User: The target is dUTP diphosphatase.

Target sequence: MRIGFKALHPDAVMPKYANDQAAGADLVANIKLTLNNERFTEFTLDPGERKLIKTGVALEMPPGIWAEVRGRSGLAYNQGIAILGGTIDSDYRGDIGVIMLNTGDEPFVVKHGERIAQLVVETYVRGHFVEKAELRETARGEGGFGSTGMAA

Starting minibinder: MKIRIILEPSPQSDQYVLYVIYPETRESLMHLADPDDSLGEIDEELTAEEAVEYLERFLEHATVEPTDAKPIRQIIEALKR

Computed backbone of the complex, before any changes:
Amino acid sequence: MRIGFKALHPDAVMPKYANDQAAGADLVANIKLTLNNERFTEFTLDPGERKLIKTGVALEMPPGIWAEVRGRSGLAYNQGIAILGGTIDSDYRGDIGVIMLNTGDEPFVVKHGERIAQLVVETYVRGHFVEKAELRETARGEGGFGSTGMAA
Amino acid sequence: MKIRIILEPSPQSDQYVLYVIYPETRESLMHLADPDDSLGEIDEELTAEEAVEYLERFLEHATVEPTDAKPIRQIIEALKR
Repeated sequence: MRIGFKALHPDAVMPKYANDQAAGADLVANIKLTLNNERFTEFTLDPGERKLIKTGVALEMPPGIWAEVRGRSGLAYNQGIAILGGTIDSDYRGDIGVIMLNTGDEPFVVKHGERIAQLVVETYVRGHFVEKAELRETARGEGGFGSTGMAA
Repeated sequence: MKIRIILEPSPQSDQYVLYVIYPETRESLMHLADPDDSLGEIDEELTAEEAVEYLERFLEHATVEPTDAKPIRQIIEALKR
């Protein structure tokens, strides 16, 4: 499947899969600004803080395709970084942002050029919801949350 | 020097996003914010002095996380040199 990519900044990094088996393509932080020889290339995310981190990546996806911004397991486990939200619809042409939350107990530094998330490209089924007075019976019925399966 | 300042509603929340953009390089930083009613949407190229005045007023009239407030103050100081 072909997905259009546009670098919104000269050093934006195109999403890349780490290998042929990877489900997600790397998203790289694009948070560089240089003013009067002062360089801004990082943010510190203290415990409990959240921040929207831009990537400089814009995508063109065909209809029926969406993308999800997912966390990297290493950052989640080792640093306590959670990714919030992350639905990217096929008609969005703006800068893809990564909302990072530090659930850990130490400050985390987000640096320009670091891999901070991954982009998972998925198909979706659009539902048409039809109201019914009665629903078809199933063995599970109204059971949930670990209900026993096979009822007699 | 000119600095482009954009304040607009976020597509990802009911908050606003402040962009500080250097048009010559197209480099930018992005900050979430909750502005009060005194701050409206803006997309303007400002002189460094005008940008400092705007960003100082922005910090006074918007609620921002510390991770956004600190870089904005650093941008202000860089522009004042």

All structures and outcomes here are computed, with no experiments behind them.

If the binder swaps glutamine 74 to methionine and arginine 81 to alanine, is the complex more or less stable?

Expert: Less stable, by prediction, so the start remains the reference. Position 74 lies in the second helix and 81 at the tail. Neither design is placed reliably on the target, so contacts offer no explanation.

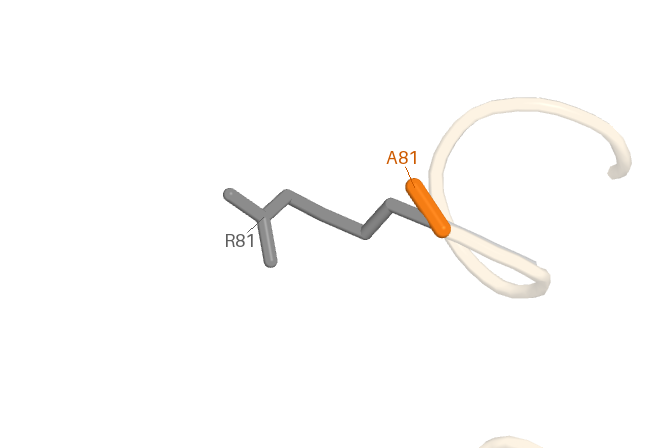
Arginine 81 to alanine, with the old binder overlaid on the new pose: old side chain gray, new orange, and target residues blue, though none is near enough here. Only one of the repeated predictions is pictured each time, with dashes for its possible hydrogen bonds; the text goes by what most predictions agree on, which may be fewer bonds.

User: Does swapping leucine 29 to methionine lose affinity?

Expert: Yes, predicted affinity falls, and the reference stays. The site is in the binder's third strand, but both poses are too uncertain to interpret.

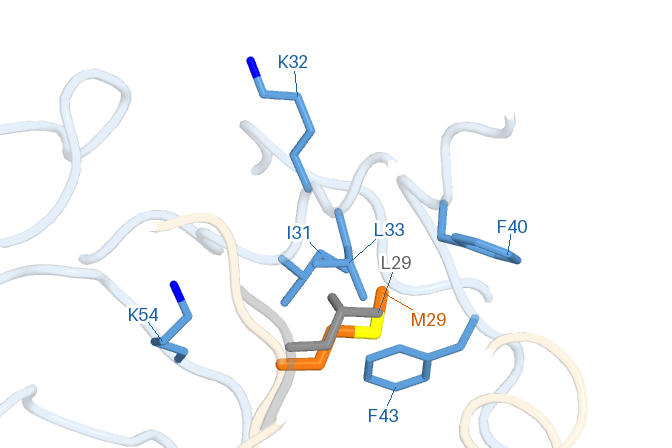
Leucine 29 to methionine, near target Ile31, Leu33, Phe40 and Phe43.

User: What do arginine 26 to asparagine and threonine 67 to serine do to the complex?

Expert: They strengthen it greatly in the model, making this the reference. A credible pose now appears. Binder Asn26, in the third strand, hydrogen-bonds to target Leu8 and His9. Binder Ser67, in the second helix, meets target Glu49 and Lys51 and bonds to Arg50's backbone. Either swap, or both, could be responsible.

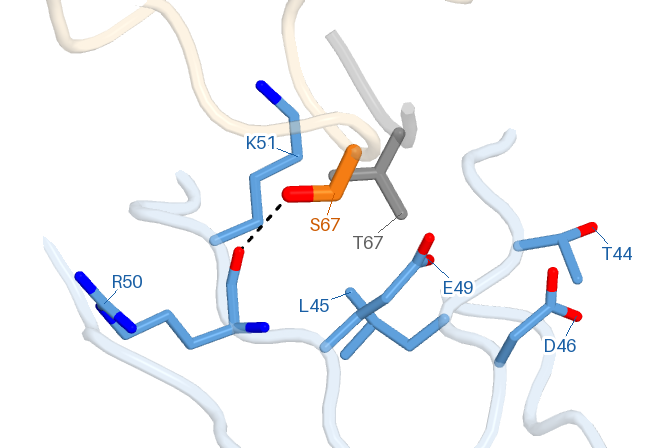
Threonine 67 to serine, near target Glu49, Arg50 and Lys51.

User: Does proline 71 to threonine sacrifice binding strength?

Expert: No, predicted strength is about the same, and the reference keeps proline. In the second helix, proline rests against target Phe43, while threonine only grazes Phe40 and Phe43. Gains and losses elsewhere may cancel.

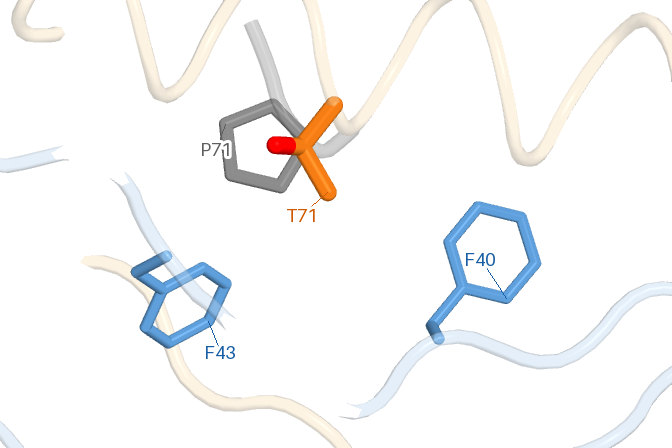
Proline 71 to threonine, beside target Phe40 and Phe43.

User: Is histidine 31 to phenylalanine an improvement or a regression?

Expert: A predicted improvement, and it is carried forward. Both rings reach from the third strand to target Phe43. Histidine's hydrogen bond to target Lys51 disappears, suggesting that a nonpolar ring matters more here, although hydrogen bonds also shift elsewhere.

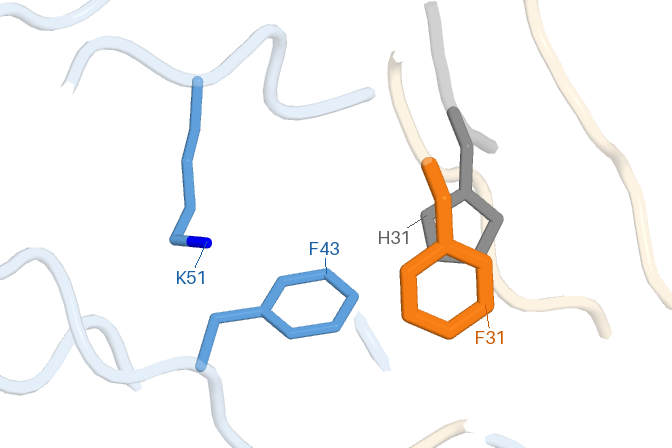
Histidine 31 to phenylalanine, with target Phe43 and Lys51.

User: Does leucine 29 to phenylalanine enhance affinity over the reference?

Expert: No, computed affinity is sharply diminished, so leucine stays. It nestles among target Ile31, Leu33, Phe40 and Phe43. Phenylalanine reaches these and Lys32, but binder Ser28 loses its backbone hydrogen bond to target Lys54. This hydrophobic patch seems to prefer leucine's shape.

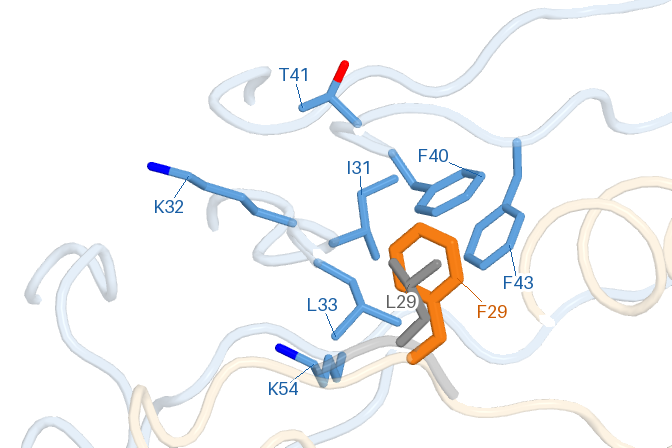
Leucine 29 to phenylalanine, among target Ile31, Lys32, Leu33, Phe40 and Phe43.

User: With tyrosine 22 to phenylalanine, is the complex more or less stable?

Expert: Much less stable in the prediction, so the swap is dropped. This second-strand ring keeps target Leu35 and adds Leu33, but binder Ser28 loses its bond to target Lys54, and the second helix loses contacts with target Glu38 and Phe40. The missing hydroxyl has no evident partner, so the cause is unclear.

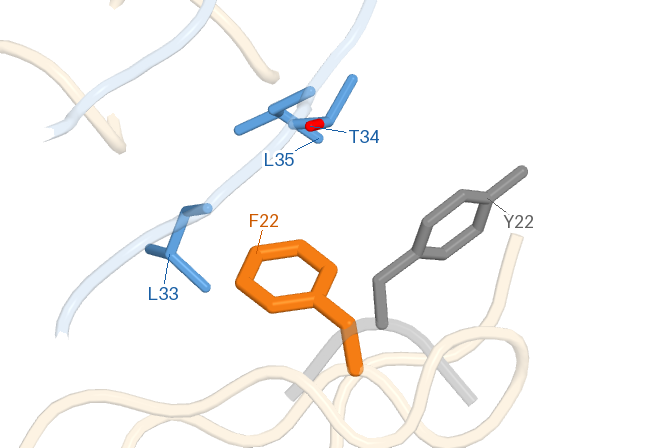
Tyrosine 22 to phenylalanine, by target Leu33, Thr34 and Leu35.

User: Does pairing tyrosine 19 to aspartate with methionine 30 to serine lose affinity?

Expert: No, it gains predicted affinity and becomes the reference. In the binder's second strand, Tyr19 has no consistent partner, whereas Asp19 forms a salt bridge with target Lys54. Binder Ser30 gives up methionine's contact with target Leu52 but adds a hydrogen bond to Lys54. Polar partners plausibly suit that lysine, though this round cannot separate the swaps.

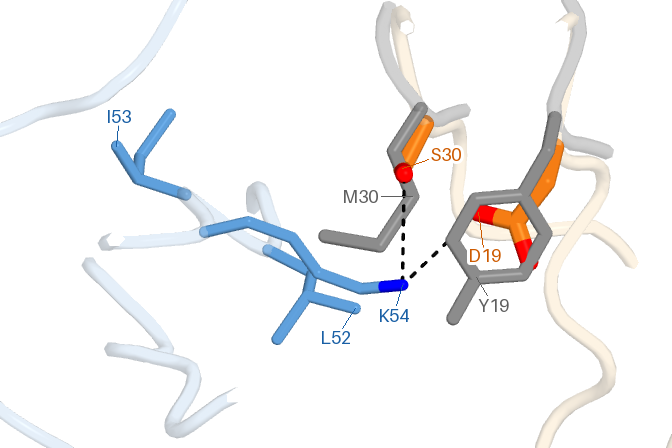
Tyrosine 19 to aspartate and methionine 30 to serine, with target Leu52 and Lys54.

User: What do glutamate 27 to glutamine and serine 30 to phenylalanine do to binding strength?

Expert: They are expected to weaken it severely, and neither is kept. Binder Gln27 retains target Lys32, Leu33 and Thr34 but loses Pro10, along with the negative charge beside Lys32. Binder Phe30 touches target Leu52 and Lys54 without serine's hydrogen bond. Poorer pairing with either lysine may be the cost.

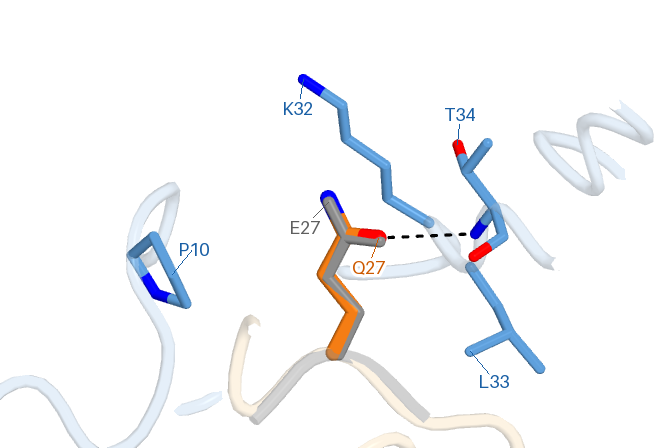
Glutamate 27 to glutamine, near target Pro10, Lys32, Leu33 and Thr34.

User: Does glutamine 74 to alanine sacrifice strength?

Expert: No, modelled strength is preserved, and the reference is unchanged. Both residues lie against target Phe40, so glutamine's amide appears dispensable.

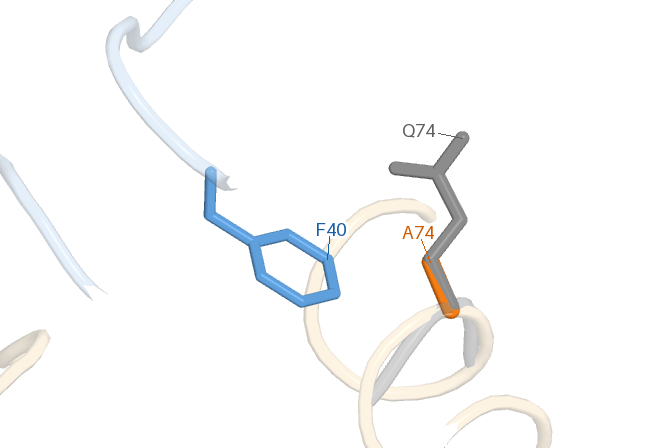
Glutamine 74 to alanine, beside target Phe40.

User: On the current reference, is proline 71 to threonine an improvement or a regression?

Expert: An improvement in predicted binding, and it joins the reference. Again, proline's packing against target Phe43 gives way to a light brush with Phe40 and Phe43, which does not explain the gain. The same swap is neutral in the earlier round, so its effect may depend on the surrounding sequence.

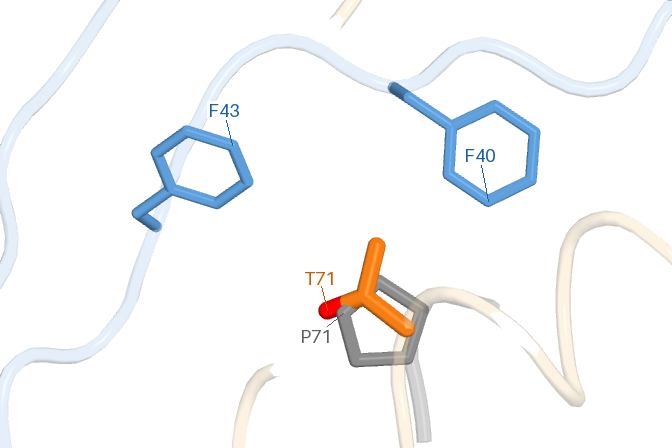
Proline 71 to threonine, with target Phe40 and Phe43.

User: Do isoleucine 3 to valine and glutamate 65 to aspartate enhance affinity?

Expert: No, expected affinity is diminished, and both are dropped. In the first strand, either residue at 3 just skims target Leu35. Either acid at loop position 65 bonds to target Arg50's backbone while sitting near the like-charged Glu49. These unchanged contacts leave the decline unexplained.

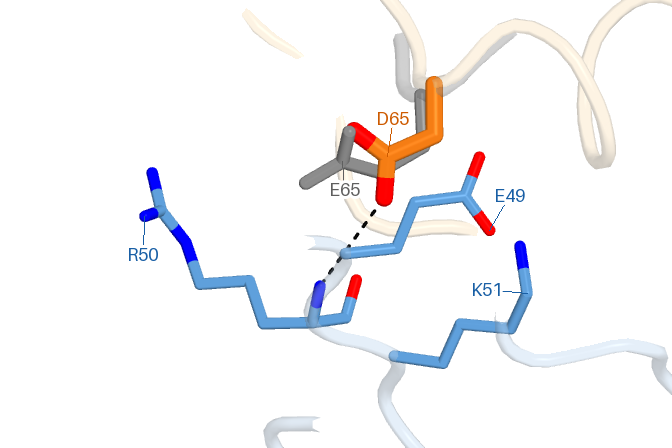
Glutamate 65 to aspartate, near target Glu49, Arg50 and Lys51.

User: Would isoleucine 6 to valine make the complex more or less stable?

Expert: About equally stable, as computed, so the reference stands. Neither side chain at this first-strand position makes lasting contact with the target, which may be why trimming it matters little.

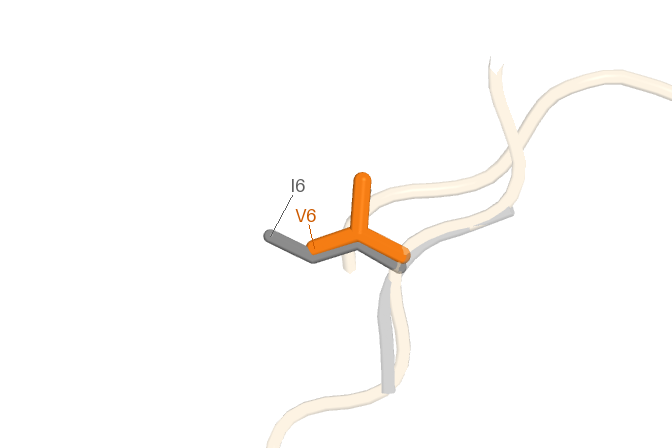
Isoleucine 6 to valine, with no target residue close enough to draw.

User: Does alanine 78 to tryptophan lose affinity?

Expert: Yes, modelled affinity drops, and alanine stays. Late in the second helix, both residues touch target Glu38 and Phe40 and bond through their backbone to Asn36. Tryptophan also reaches target Arg39, but its bulk may fit poorly despite the added contact.

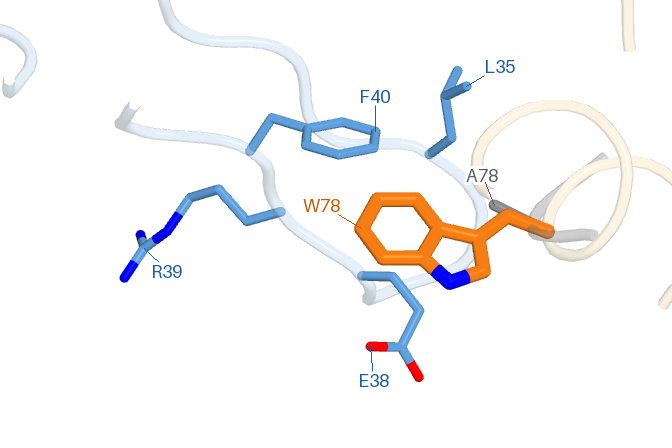
Alanine 78 to tryptophan, by target Glu38, Arg39 and Phe40.

User: What do glutamate 27 to aspartate and leucine 29 to proline do to the complex?

Expert: They weaken it greatly in the prediction, so the reference holds. Binder Asp27 adds a hydrogen bond to target Thr34 but lacks the salt bridge that glutamate now makes with Lys32. Binder Pro29 keeps only target Leu33 from leucine's patch, and binder Phe31 leaves target Phe43. Proline lacks a backbone NH and may distort the strand, though either swap could contribute.

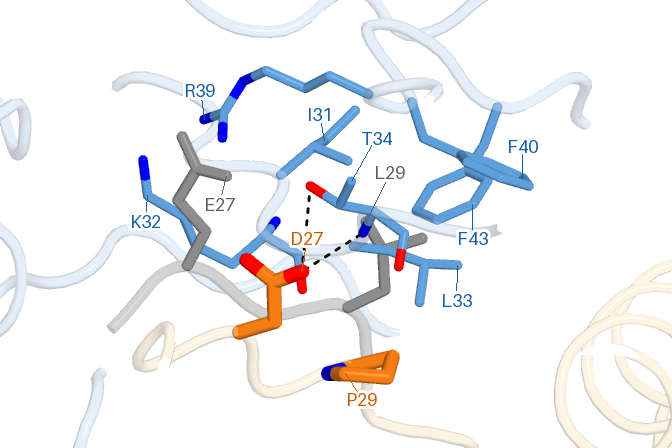
Glutamate 27 to aspartate and leucine 29 to proline, near target Lys32, Leu33, Thr34 and Phe43.

User: Do leucine 29 to tyrosine and phenylalanine 31 to leucine sacrifice strength?

Expert: Yes, a great deal of predicted strength, and neither is kept. Binder Tyr29 retains target Phe43 and bonds to Lys51, but abandons Ile31, Leu33 and Phe40. Binder Leu31 loses phenylalanine's hold on target Phe43. Together they probably leave the hydrophobic patch poorly covered.

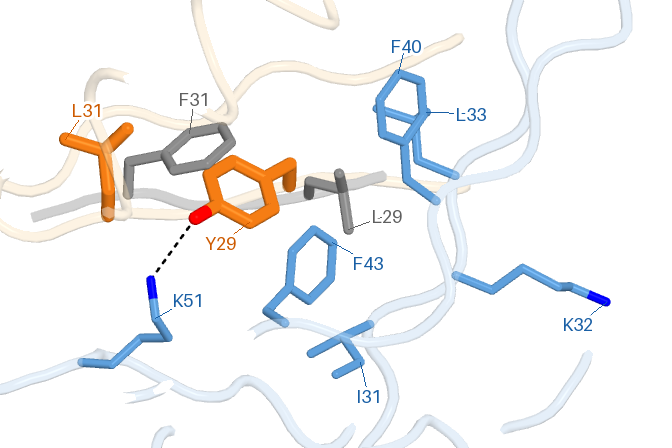
Leucine 29 to tyrosine and phenylalanine 31 to leucine, with target Leu33, Phe40, Phe43 and Lys51.

User: Which design ranks highest overall?

Expert: The one carrying Asp19, Asn26, Ser30, Phe31, Ser67 and Thr71. It is predicted to bind far better than the start, with a confidently modelled interface.

Its sequence: MKIRIILEPSPQSDQYVLDVIYPETNESLSFLADPDDSLGEIDEELTAEEAVEYLERFLEHATVEPSDAKTIRQIIEALKR

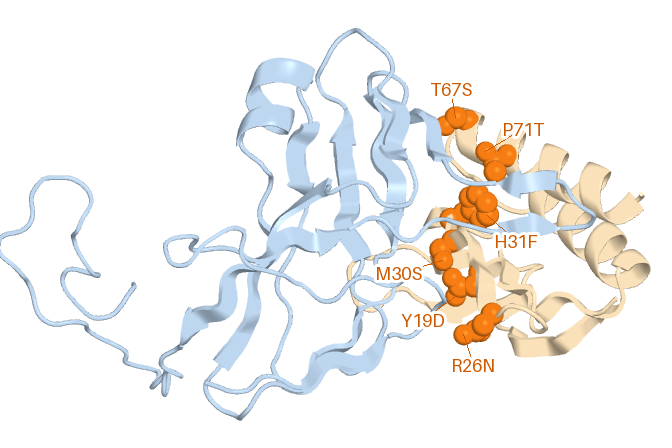
The whole complex, with the target pale blue, the binder pale orange and side chains that differ from the start as orange spheres.

User: What does this target want from a binder?

Expert: The predictions favor a closely fitted hydrophobic center. Binder Leu29 sits among target Ile31, Leu33, Phe40 and Phe43, supported by an aromatic ring at binder position 31 against target Phe43, and by binder Tyr22 against target Leu35. The second helix covers target Phe40, with alanine preferred over tryptophan at 78 and threonine helpful at 71 in the later sequence.

Around that center they favor polar partners: binder Asp19 and Ser30 for target Lys54, binder Glu27 for target Lys32, binder Asn26 for target Leu8 and His9, and binder Ser67 for target Glu49 and Lys51. These come from paired swaps, so their individual worth is uncertain.

They disfavor replacing binder Leu29, removing the hydroxyl of binder Tyr22, and combinations that strip the target's lysines of their partners. Extra contact from a larger side chain is no assurance of better predicted binding.